The target is a bacterial aldoketomutase.

Target sequence: MSMKAKRLLHTRLRISNLEESIKFFTQVLGMNVVRQTKSPRGSVLTFLRIAGSEEEIELCYYPESGKVDVPPDLIHLAFEVDNLEQFGIHSSKLGYPFSDGPTITSSGTKFAFIDGPDGYEIELIERKENDSI

Starting binder sequence: QPTLEEILRRFSIEELEAMLAYVSYLQARLRAAREAGGGSYSPSQARTYEALRRLNEAVSRVLAERIEEERQQ

Structure prediction before any mutation:
């Protein structure tokens, strides 16, 4: 028996613009909307997932709470990509150019950042072929 | 007065790639300094990082547009 959490199920992000955020996570990051519902207070909750992963992103749209503006360096989400340079061209065409990088670490891992809607920072990581974790 | 992106479009793809590499290098140096200094930027480092972020975005966008234009020719 273990007294630890078993899985991270979802991360909730408050957002200012539902359509813009859904387009970002689906078109730039390739996630799929797996369900959408309304909370009792009237928030529109949209759940997204990458095929093959169990973790979800929950977008919470509640305009009465005001504009969302995530300060820099507070939080970011990291996603693995197959080819960082090609991903940068793809994301830039959709309006999300790299804001930091590309950078190659001493281990050969490549990473870069884009700024998603509302200032949610997204890290994109291309692992070196023989990285195991 | 021309925008930053209008100015950047006057450069070759090779020149834009060099600019991106150097901006990325400076951002990596600032990140390393932040980590060595306990995880935060000084106020001047923060201003520099934000300027580099905006420059990276502009160079990356123009570079991607120029690459796509050449692929379509």
């Amino acid at each position: 028996m273990s007294m630890k959490a078993k899985r991270l199920l979802h991360t909730r992000l408050r957002i200012s613009n539902l359509e813009e955020s859904i387009k970002f996570f689906t078109q730039v990051l390739g996630m799929n909307v797996v369900r959408q519902t309304k909370s009792p207070r009237g928030s529109v909750l949209t759940f997204l997932r990458i095929a093959g992963s169990e973790e979800e992103i929950e977008l919470c749209y509640y305009p009465e709470s005001g504009k969302v503006d995530v300060p820099p360096d507070l939080i970011h989400l990291a996603f693995e990509v197959d080819n960082l340079e090609q991903f940068g061209i793809h994301s830039s065409k959709l309006g999300y150019p790299f804001s930091d990088g590309p950078t190659i670490t001493s281990s050969g891992t490549k990473f870069a950042f884009i700024d998603g809607p509302d200032g949610y920072e997204i890290e994109l990581i291309e692992r070196k072929e023989n990285d195991s974790i | 007065q021309p925008t930053l992106e209008e100015i950047l479009r006057r450069f070759s793809i090779e020149e834009l790639e060099a600019m991106l590499a150097y901006v990325s290098y400076l951002q990596a140096r600032l990140r390393a300094a932040r980590e060595a200094g306990g995880g935060s930027y000084s106020p001047s480092q923060a201003r520099t990082y934000e300027a580099l972020r905006r420059l990276n975005e502009a160079v990356s966008r123009v570079l991607a547009e120029r690459i796509e234009e050449e692929r379509q020719q």

Every structure and every effect on binding described here is computed, not measured.

## Trial 1: Four swaps along helix 3

Problem: The starting binder is the first reference, the design to beat. What happens with Glu50 to Arg, Glu57 to Asp, Ala64 to Asp and Glu68 to Asp?

Solution: A large predicted loss. In the reference, Glu57 lies against the target's Pro97 and Ser99, and Glu68 forms a salt bridge with its Lys93. The variant cannot be placed reliably on the target, so its contacts offer no explanation and no single swap can be blamed.

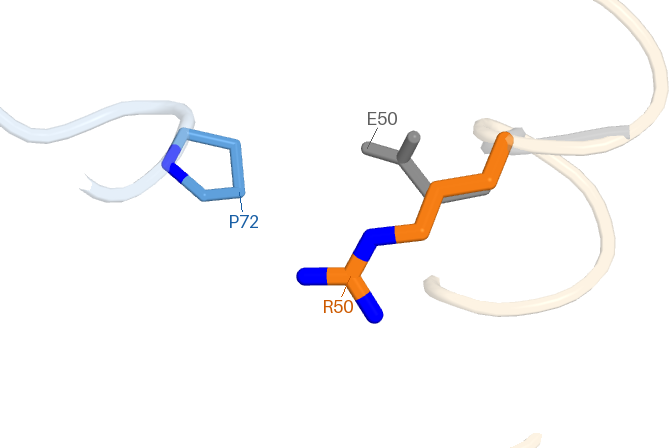
Glu50 to Arg, overlaid on the reference pose, with the old side chain gray, the new one orange and target Pro72 blue. Each close-up shows one of several predicted models, with close polar atoms joined by dashes; the text counts only contacts that most of the models share.

## Trial 2: Ala46 to Leu

Problem: What does swapping Ala46 to Leu do in the binder's helix 3?

Solution: Computed binding goes up, and this variant becomes the reference. Alanine has no lasting contact, whereas leucine reaches the target's Pro72, whose nonpolar ring plausibly suits it. Binder Tyr49 also gains contact with Pro72 and a hydrogen bond to target Glu121, and binder Tyr41 settles against target Asp73. Farther away, binder Ile67 loses touch with target Ile89.

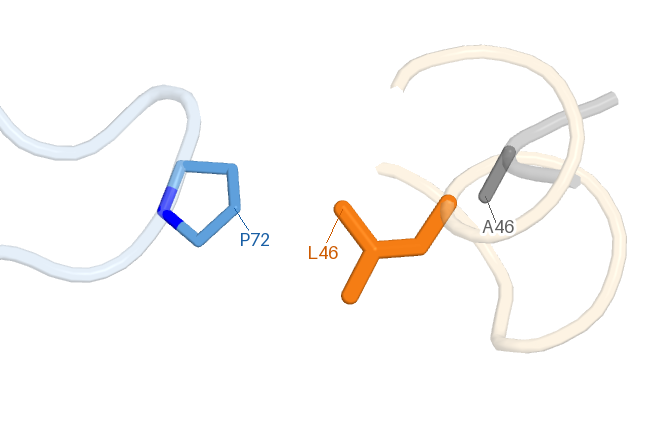
Ala46 to Leu, with target Pro72.

## Trial 3: Ser60 to Asn

Problem: Farther along helix 3, how does the binder respond to Ser60 to Asn?

Solution: It is predicted to bind far more weakly. Serine only grazes the target, while asparagine presses on target Phe98 and hydrogen-bonds to the Gly101 backbone. However, binder Ser24 loses its hold on that glycine, and binder Arg53 loses a salt bridge to target Asp100. The larger side chain seems to make its contacts at the expense of better ones.

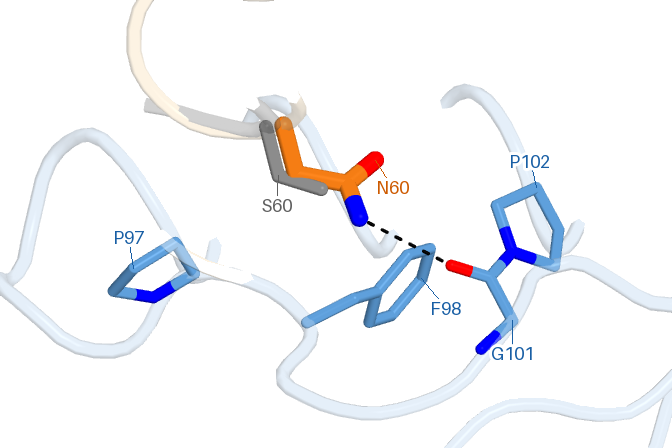
Ser60 to Asn, with target Pro97, Phe98, Gly101 and Pro102.

## Trial 4: Gln27 to Lys

Problem: What follows from Gln27 to Lys in the binder's helix 2?

Solution: Predicted affinity decreases. Glutamine hydrogen-bonds to the target backbone at Ser99 and Gly101. Lysine keeps the Ser99 bond and adds a salt bridge to target Asp100, but gives up Gly101, and several other contacts shift. An amide can both donate and accept hydrogen bonds, which may suit this loop better than lysine's donor-only tip.

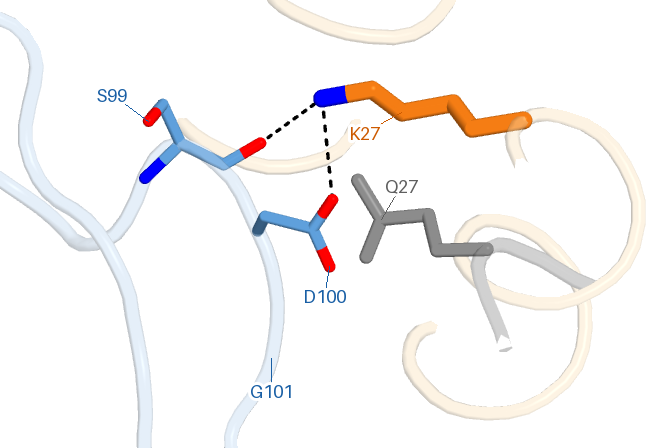
Gln27 to Lys, beside target Ser99, Asp100 and Gly101.

## Trial 5: Arg31 to Lys

Problem: Arg31 to Lys, also in helix 2, preserves the binder's charge. How does it fare?

Solution: Computed binding goes down. Lysine retains the salt bridge with target Asp100 but lacks arginine's contact with target Phe111. Arginine's broad, flat end probably supplies packing as well as charge.

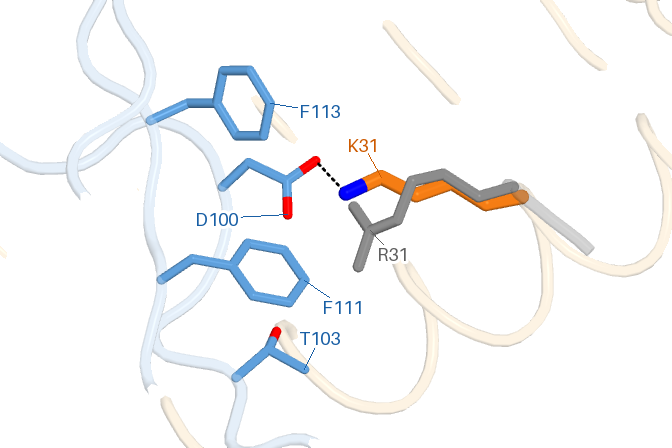
Arg31 to Lys, among target Asp100, Thr103, Phe111 and Phe113.

## Trial 6: Swaps at 31, 41, 61 and 68

Problem: What if the binder takes Arg31 to Trp in helix 2, Tyr41 to Val in a loop, and Arg61 to Trp and Glu68 to Lys in helix 3?

Solution: Predicted affinity falls steeply, and no dependable bound arrangement emerges. All of these positions touch the target in the reference. Tryptophan cannot replace Arg31's salt bridge to target Asp100, and Lys68 might repel target Lys93, but the effects cannot be separated.

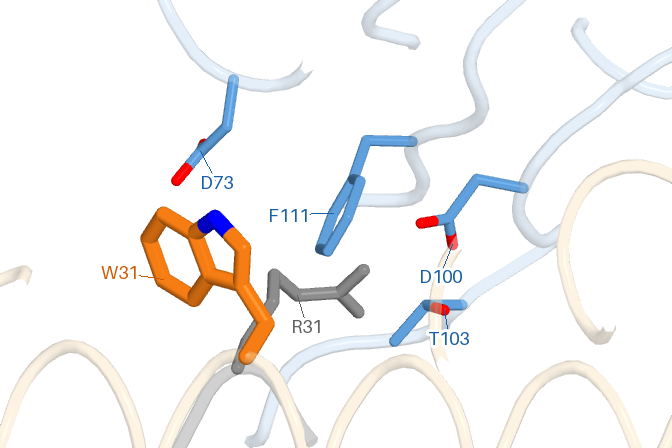
Arg31 to Trp, overlaid on the reference pose, with target Asp73, Asp100, Thr103 and Phe111.

## Trial 7: Ser24 to Glu

Problem: What is the effect of Ser24 to Glu in the binder's helix 2?

Solution: The predicted loss is large. Serine nestles against target Gly101 and hydrogen-bonds to the backbone there and at Pro102. The variant has no trustworthy placement, but a long, charged side chain probably cannot fit so close to the target's main chain.

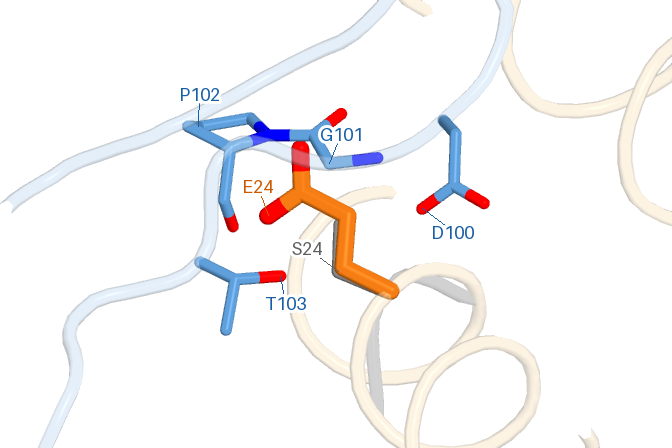
Ser24 to Glu, overlaid on the reference pose, with target Asp100, Gly101, Pro102 and Thr103.

## Trial 8: Ser60 to Leu

Problem: How does a nonpolar swap, Ser60 to Leu, play out in the binder's helix 3?

Solution: Computed binding drops sharply, and how the variant sits on the target is uncertain. Serine only brushes target Ser92, Pro97 and Phe98, yet light contact need not mean spare room. With both asparagine and leucine faring badly, size looks a likelier cause than polarity.

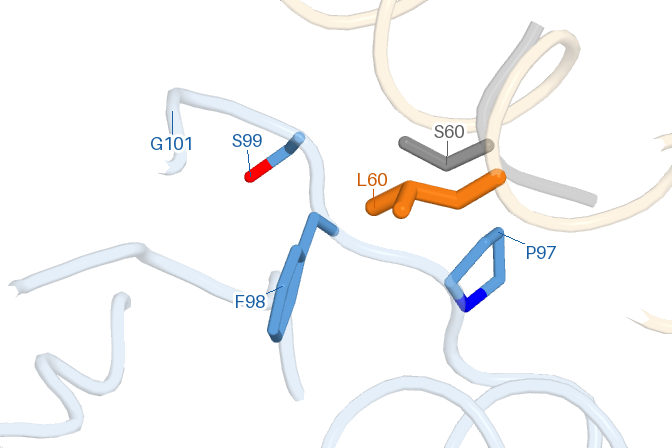
Ser60 to Leu, overlaid on the reference pose, with target Pro97, Phe98, Ser99 and Gly101.

## Trial 9: Glu57 to Arg

Problem: What comes of reversing a charge in the binder's helix 3 with Glu57 to Arg?

Solution: A predicted gain, so Arg57 joins Leu46 in the reference. Either residue rests on target Pro97 and Ser99 and shares a backbone hydrogen bond with target Phe98. But glutamate puts a negative charge near the target's Asp115, whereas arginine forms a salt bridge with it. Relief of that repulsion is a likely source of the gain.

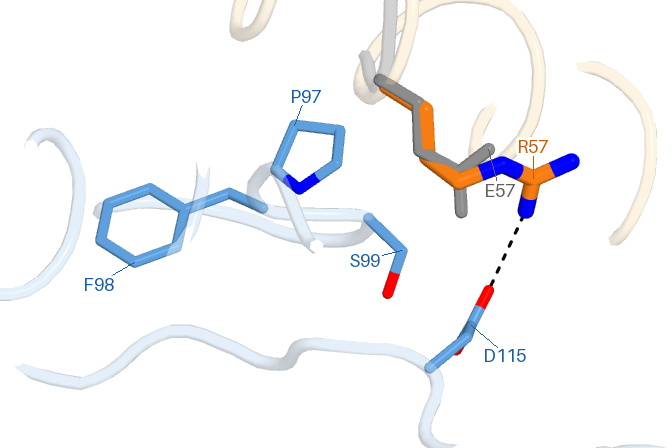
Glu57 to Arg, with target Pro97, Phe98, Ser99 and Asp115.

## Trial 10: Ser60 to Asn alongside Arg57

Problem: With Arg57 now a helical turn away in the binder, what does Ser60 to Asn do?

Solution: Predicted affinity again decreases greatly. Serine now rests against target Phe98. Asparagine keeps that contact and bonds to the target backbone at Phe98 and Gly101, but binder Ser24 once more lets go of Gly101, and binder Glu68 comes off target Ile89. The added bulk may be nudging the binder out of position.

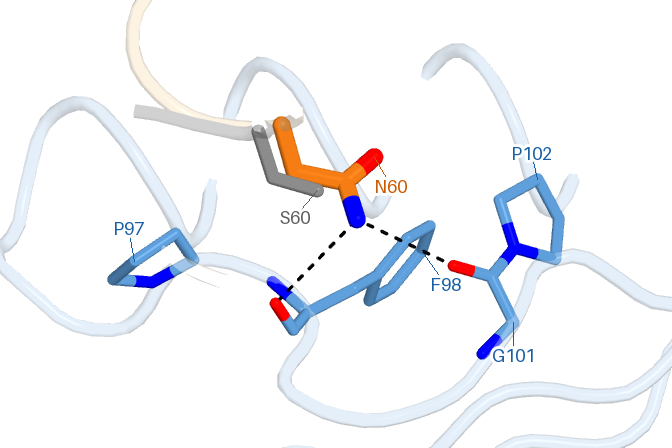
Ser60 to Asn, near target Pro97, Phe98, Gly101 and Pro102.

## Trial 11: Swaps at 11, 17, 50 and 71

Problem: How does the binder fare with Phe11 to Tyr in a loop, Glu17 to Arg in helix 2, and Glu50 to Arg and Arg71 to Met in helix 3?

Solution: It is predicted to bind more tightly, and all four swaps enter the reference. Arg17 forms a salt bridge with target Glu85 and Arg50 leans on target Pro72, where the glutamates made little or no contact. Binder Ile67 also regains target Ile89. Tyr11 and Met71 make no persistent contact, so the arginines are plausible contributors, though neither is tested alone.

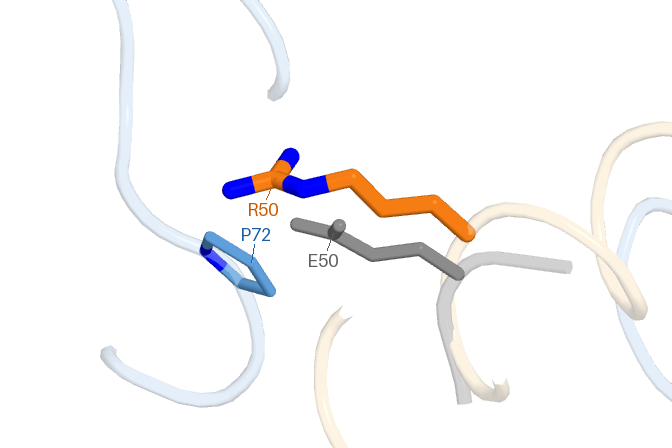
Glu50 to Arg, beside target Pro72.

## Trial 12: Swaps at 27, 49, 60 and 67

Problem: What results from Gln27 to Arg in the binder's helix 2, together with Tyr49 to Val, Ser60 to Glu and Ile67 to Glu in helix 3?

Solution: A heavy predicted loss, with no convincing model of the complex. The swaps remove the amide that bonds to the target's backbone, the hydroxyl that reaches its Glu121 and a nonpolar partner for its Ile89. They also enlarge binder position 60. Any of these could contribute.

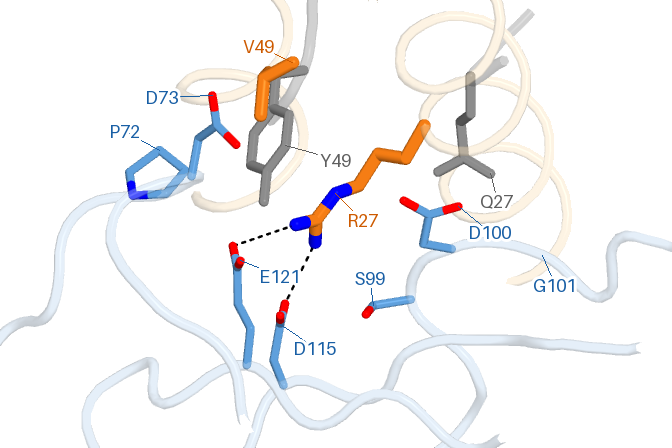
Gln27 to Arg and Tyr49 to Val, with target Pro72, Asp73, Ser99, Asp100, Gly101, Asp115 and Glu121.

## Trial 13: Arg34 to Tyr

Problem: What does Arg34 to Tyr change in the binder's helix 2?

Solution: The variant is predicted to bind more weakly. Both side chains lie against target Asp73, but arginine's salt bridge becomes a hydrogen bond from neutral tyrosine. This aspartate appears to prefer a positive partner.

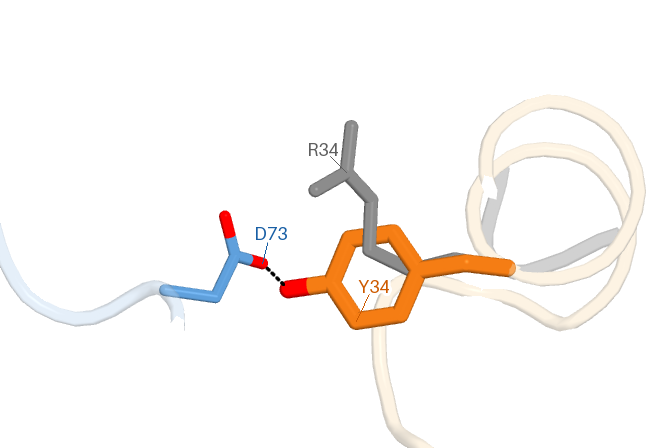
Arg34 to Tyr, next to target Asp73.

## Trial 14: Ser60 to Asn in the updated reference

Problem: Now that the binder also carries the swaps from trial 11, what is the effect of Ser60 to Asn?

Solution: Once more, computed binding goes down sharply. Asparagine again adds bonds to the target backbone at Phe98 and Gly101, and this time it is binder Gln27 that loses its bond to Gly101. The pattern suggests that Asn60 disturbs the way helix 2 holds this glycine.

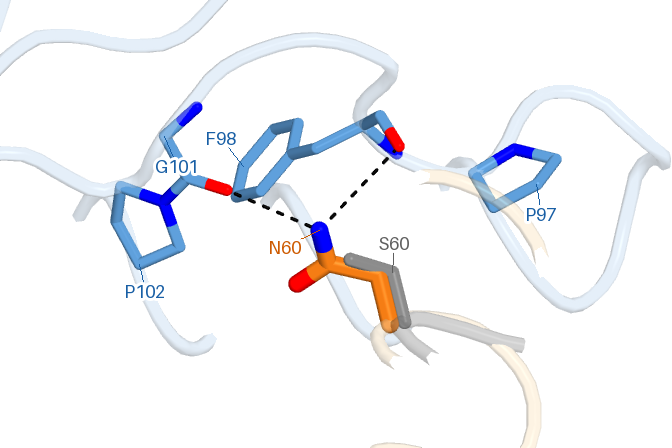
Ser60 to Asn, shown with target Pro97, Phe98, Gly101 and Pro102.

## Trial 15: Arg53 to Gln

Problem: What happens when Arg53 to Gln removes a charge from the binder's helix 3?

Solution: Predicted affinity decreases. Arginine hydrogen-bonds to the target's Ser99 and forms salt bridges with its Asp100 and Asp115, while glutamine merely rests on Ser99. Binder Ser60 also slips off target Phe98. A positive charge between those aspartates seems valuable.

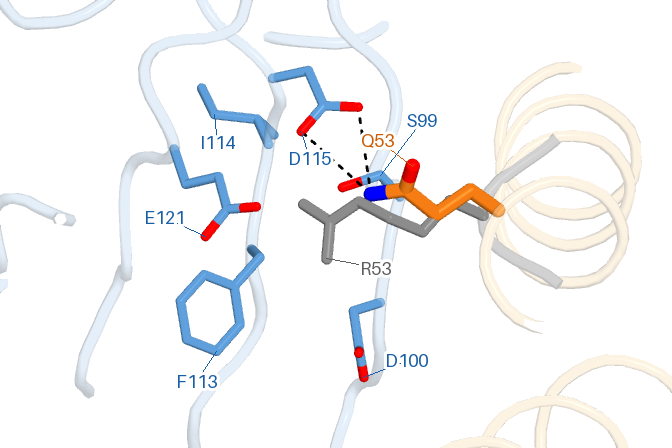
Arg53 to Gln, with target Ser99, Asp100, Phe113, Ile114, Asp115 and Glu121.

## Trial 16: Arg57 to Gln

Problem: One turn along the same binder helix, what does Arg57 to Gln do?

Solution: Computed binding is about the same, and the reference keeps Arg57. Glutamine loses the salt bridge to target Asp115 but preserves the contacts with target Pro97, Phe98 and Ser99. This suggests that the predicted gain in trial 9 owes more to removing glutamate's charge than to adding a salt bridge.

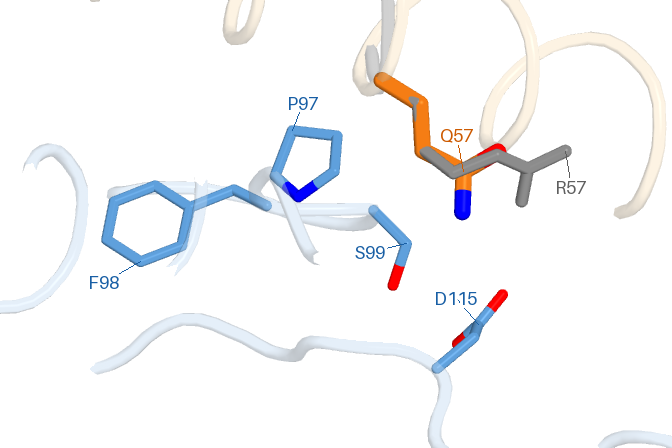
Arg57 to Gln, with target Pro97, Phe98, Ser99 and Asp115.

## Trial 17: Swaps at 17, 23, 46 and 56

Problem: How does the binder respond to Arg17 to Glu and Val23 to Ile in helix 2, plus Leu46 to Ala and Asn56 to Tyr in helix 3?

Solution: It is predicted to bind much more weakly, and its position on the target is unresolved. The swaps undo the side chains that reach target Glu85 and Pro72. They also put a bulky ring where Asn56 fits against the target's Ser99 and Asp100 and bonds to its Gly101 backbone. Val23 has no stable contact to lose, but each swap's share is unknown.

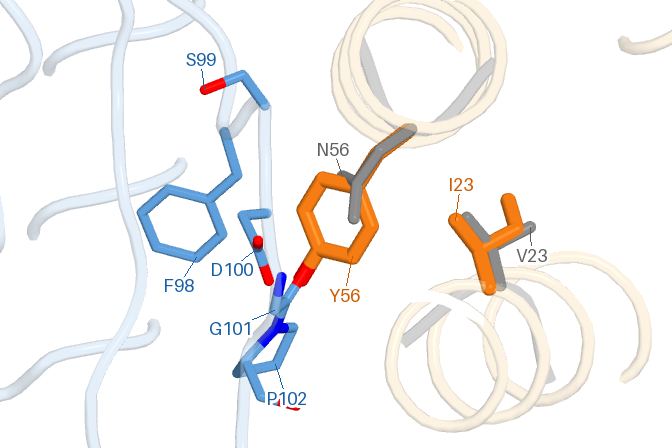
Asn56 to Tyr and Val23 to Ile, overlaid on the reference pose, with target Phe98 through Pro102.

## Trial 18: Glu68 to Leu

Problem: What comes of Glu68 to Leu, near the end of the binder's helix 3?

Solution: Predicted affinity is essentially unchanged, so Glu68 stays. Leucine keeps the packing against target Ile89 and Lys93 without the salt bridge to that lysine, while binder Ser24 gains a bond to the target's Pro102 backbone. Either the bridge adds little or the other changes offset its loss.

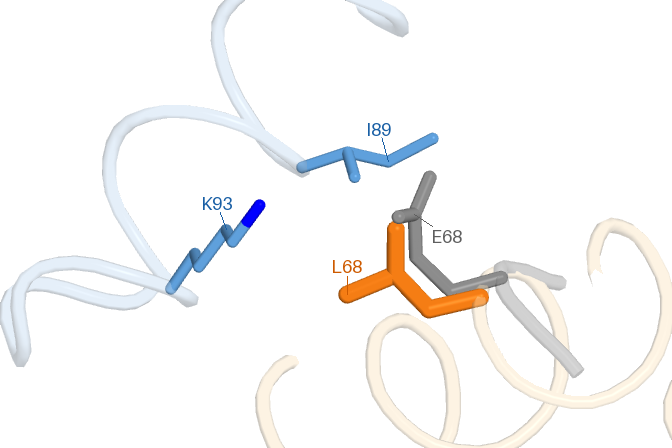
Glu68 to Leu, beside target Ile89 and Lys93.

## The best design and what the target wants

The best design is the reference established in trial 11. It carries Phe11 to Tyr, Glu17 to Arg, Ala46 to Leu, Glu50 to Arg, Glu57 to Arg and Arg71 to Met. It is predicted to bind far more tightly than the start, and its interface is modelled with confidence.

Final binder sequence: QPTLEEILRRYSIEELRAMLAYVSYLQARLRAAREAGGGSYSPSQLRTYRALRRLNRAVSRVLAERIEEEMQQ

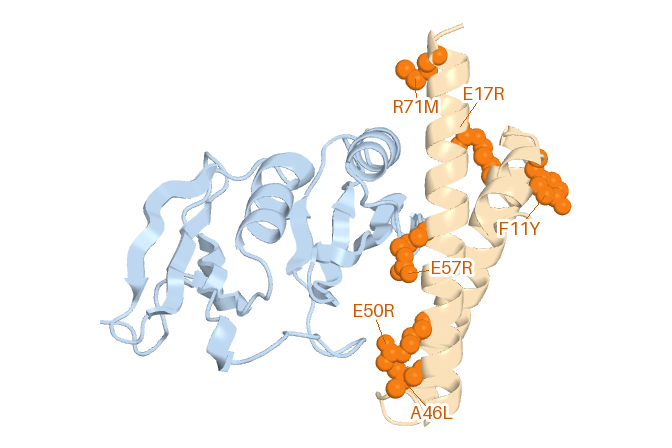
The whole final complex, with the target pale blue, the binder pale orange and the side chains that differ from the start as orange spheres.

The predictions favor a binder whose helices 2 and 3 fit closely around the target loop from Pro97 to Pro102. Binder Ser24, Gln27 and Asn56 offer neutral polar groups to that loop's backbone, converging on Gly101, while binder Leu20 and Arg61 cover the flanking prolines. Binder positions 24 and 60 are best kept small, since every larger replacement for these serines brings a large predicted loss, even when it adds hydrogen bonds.

Around this core, the predictions favor arginine facing the target's acids: binder Arg31 at Asp100, Arg34 at Asp73, and Arg53 between Asp100 and Asp115. Binder Arg17 at target Glu85 fits the pattern but is never tested alone. At binder position 57, arginine and glutamine do about equally well, and the thing to avoid appears to be a negative charge.

At the edges, the predictions favor packing: binder Leu46, Tyr49 and Arg50 around target Pro72, and binder Ala64, Ile67 and either glutamate or leucine at 68 against target Ile89. They favor adding contact at the rim, as Leu46 does, and disfavor new contacts that cost the existing hold on the target's Gly101.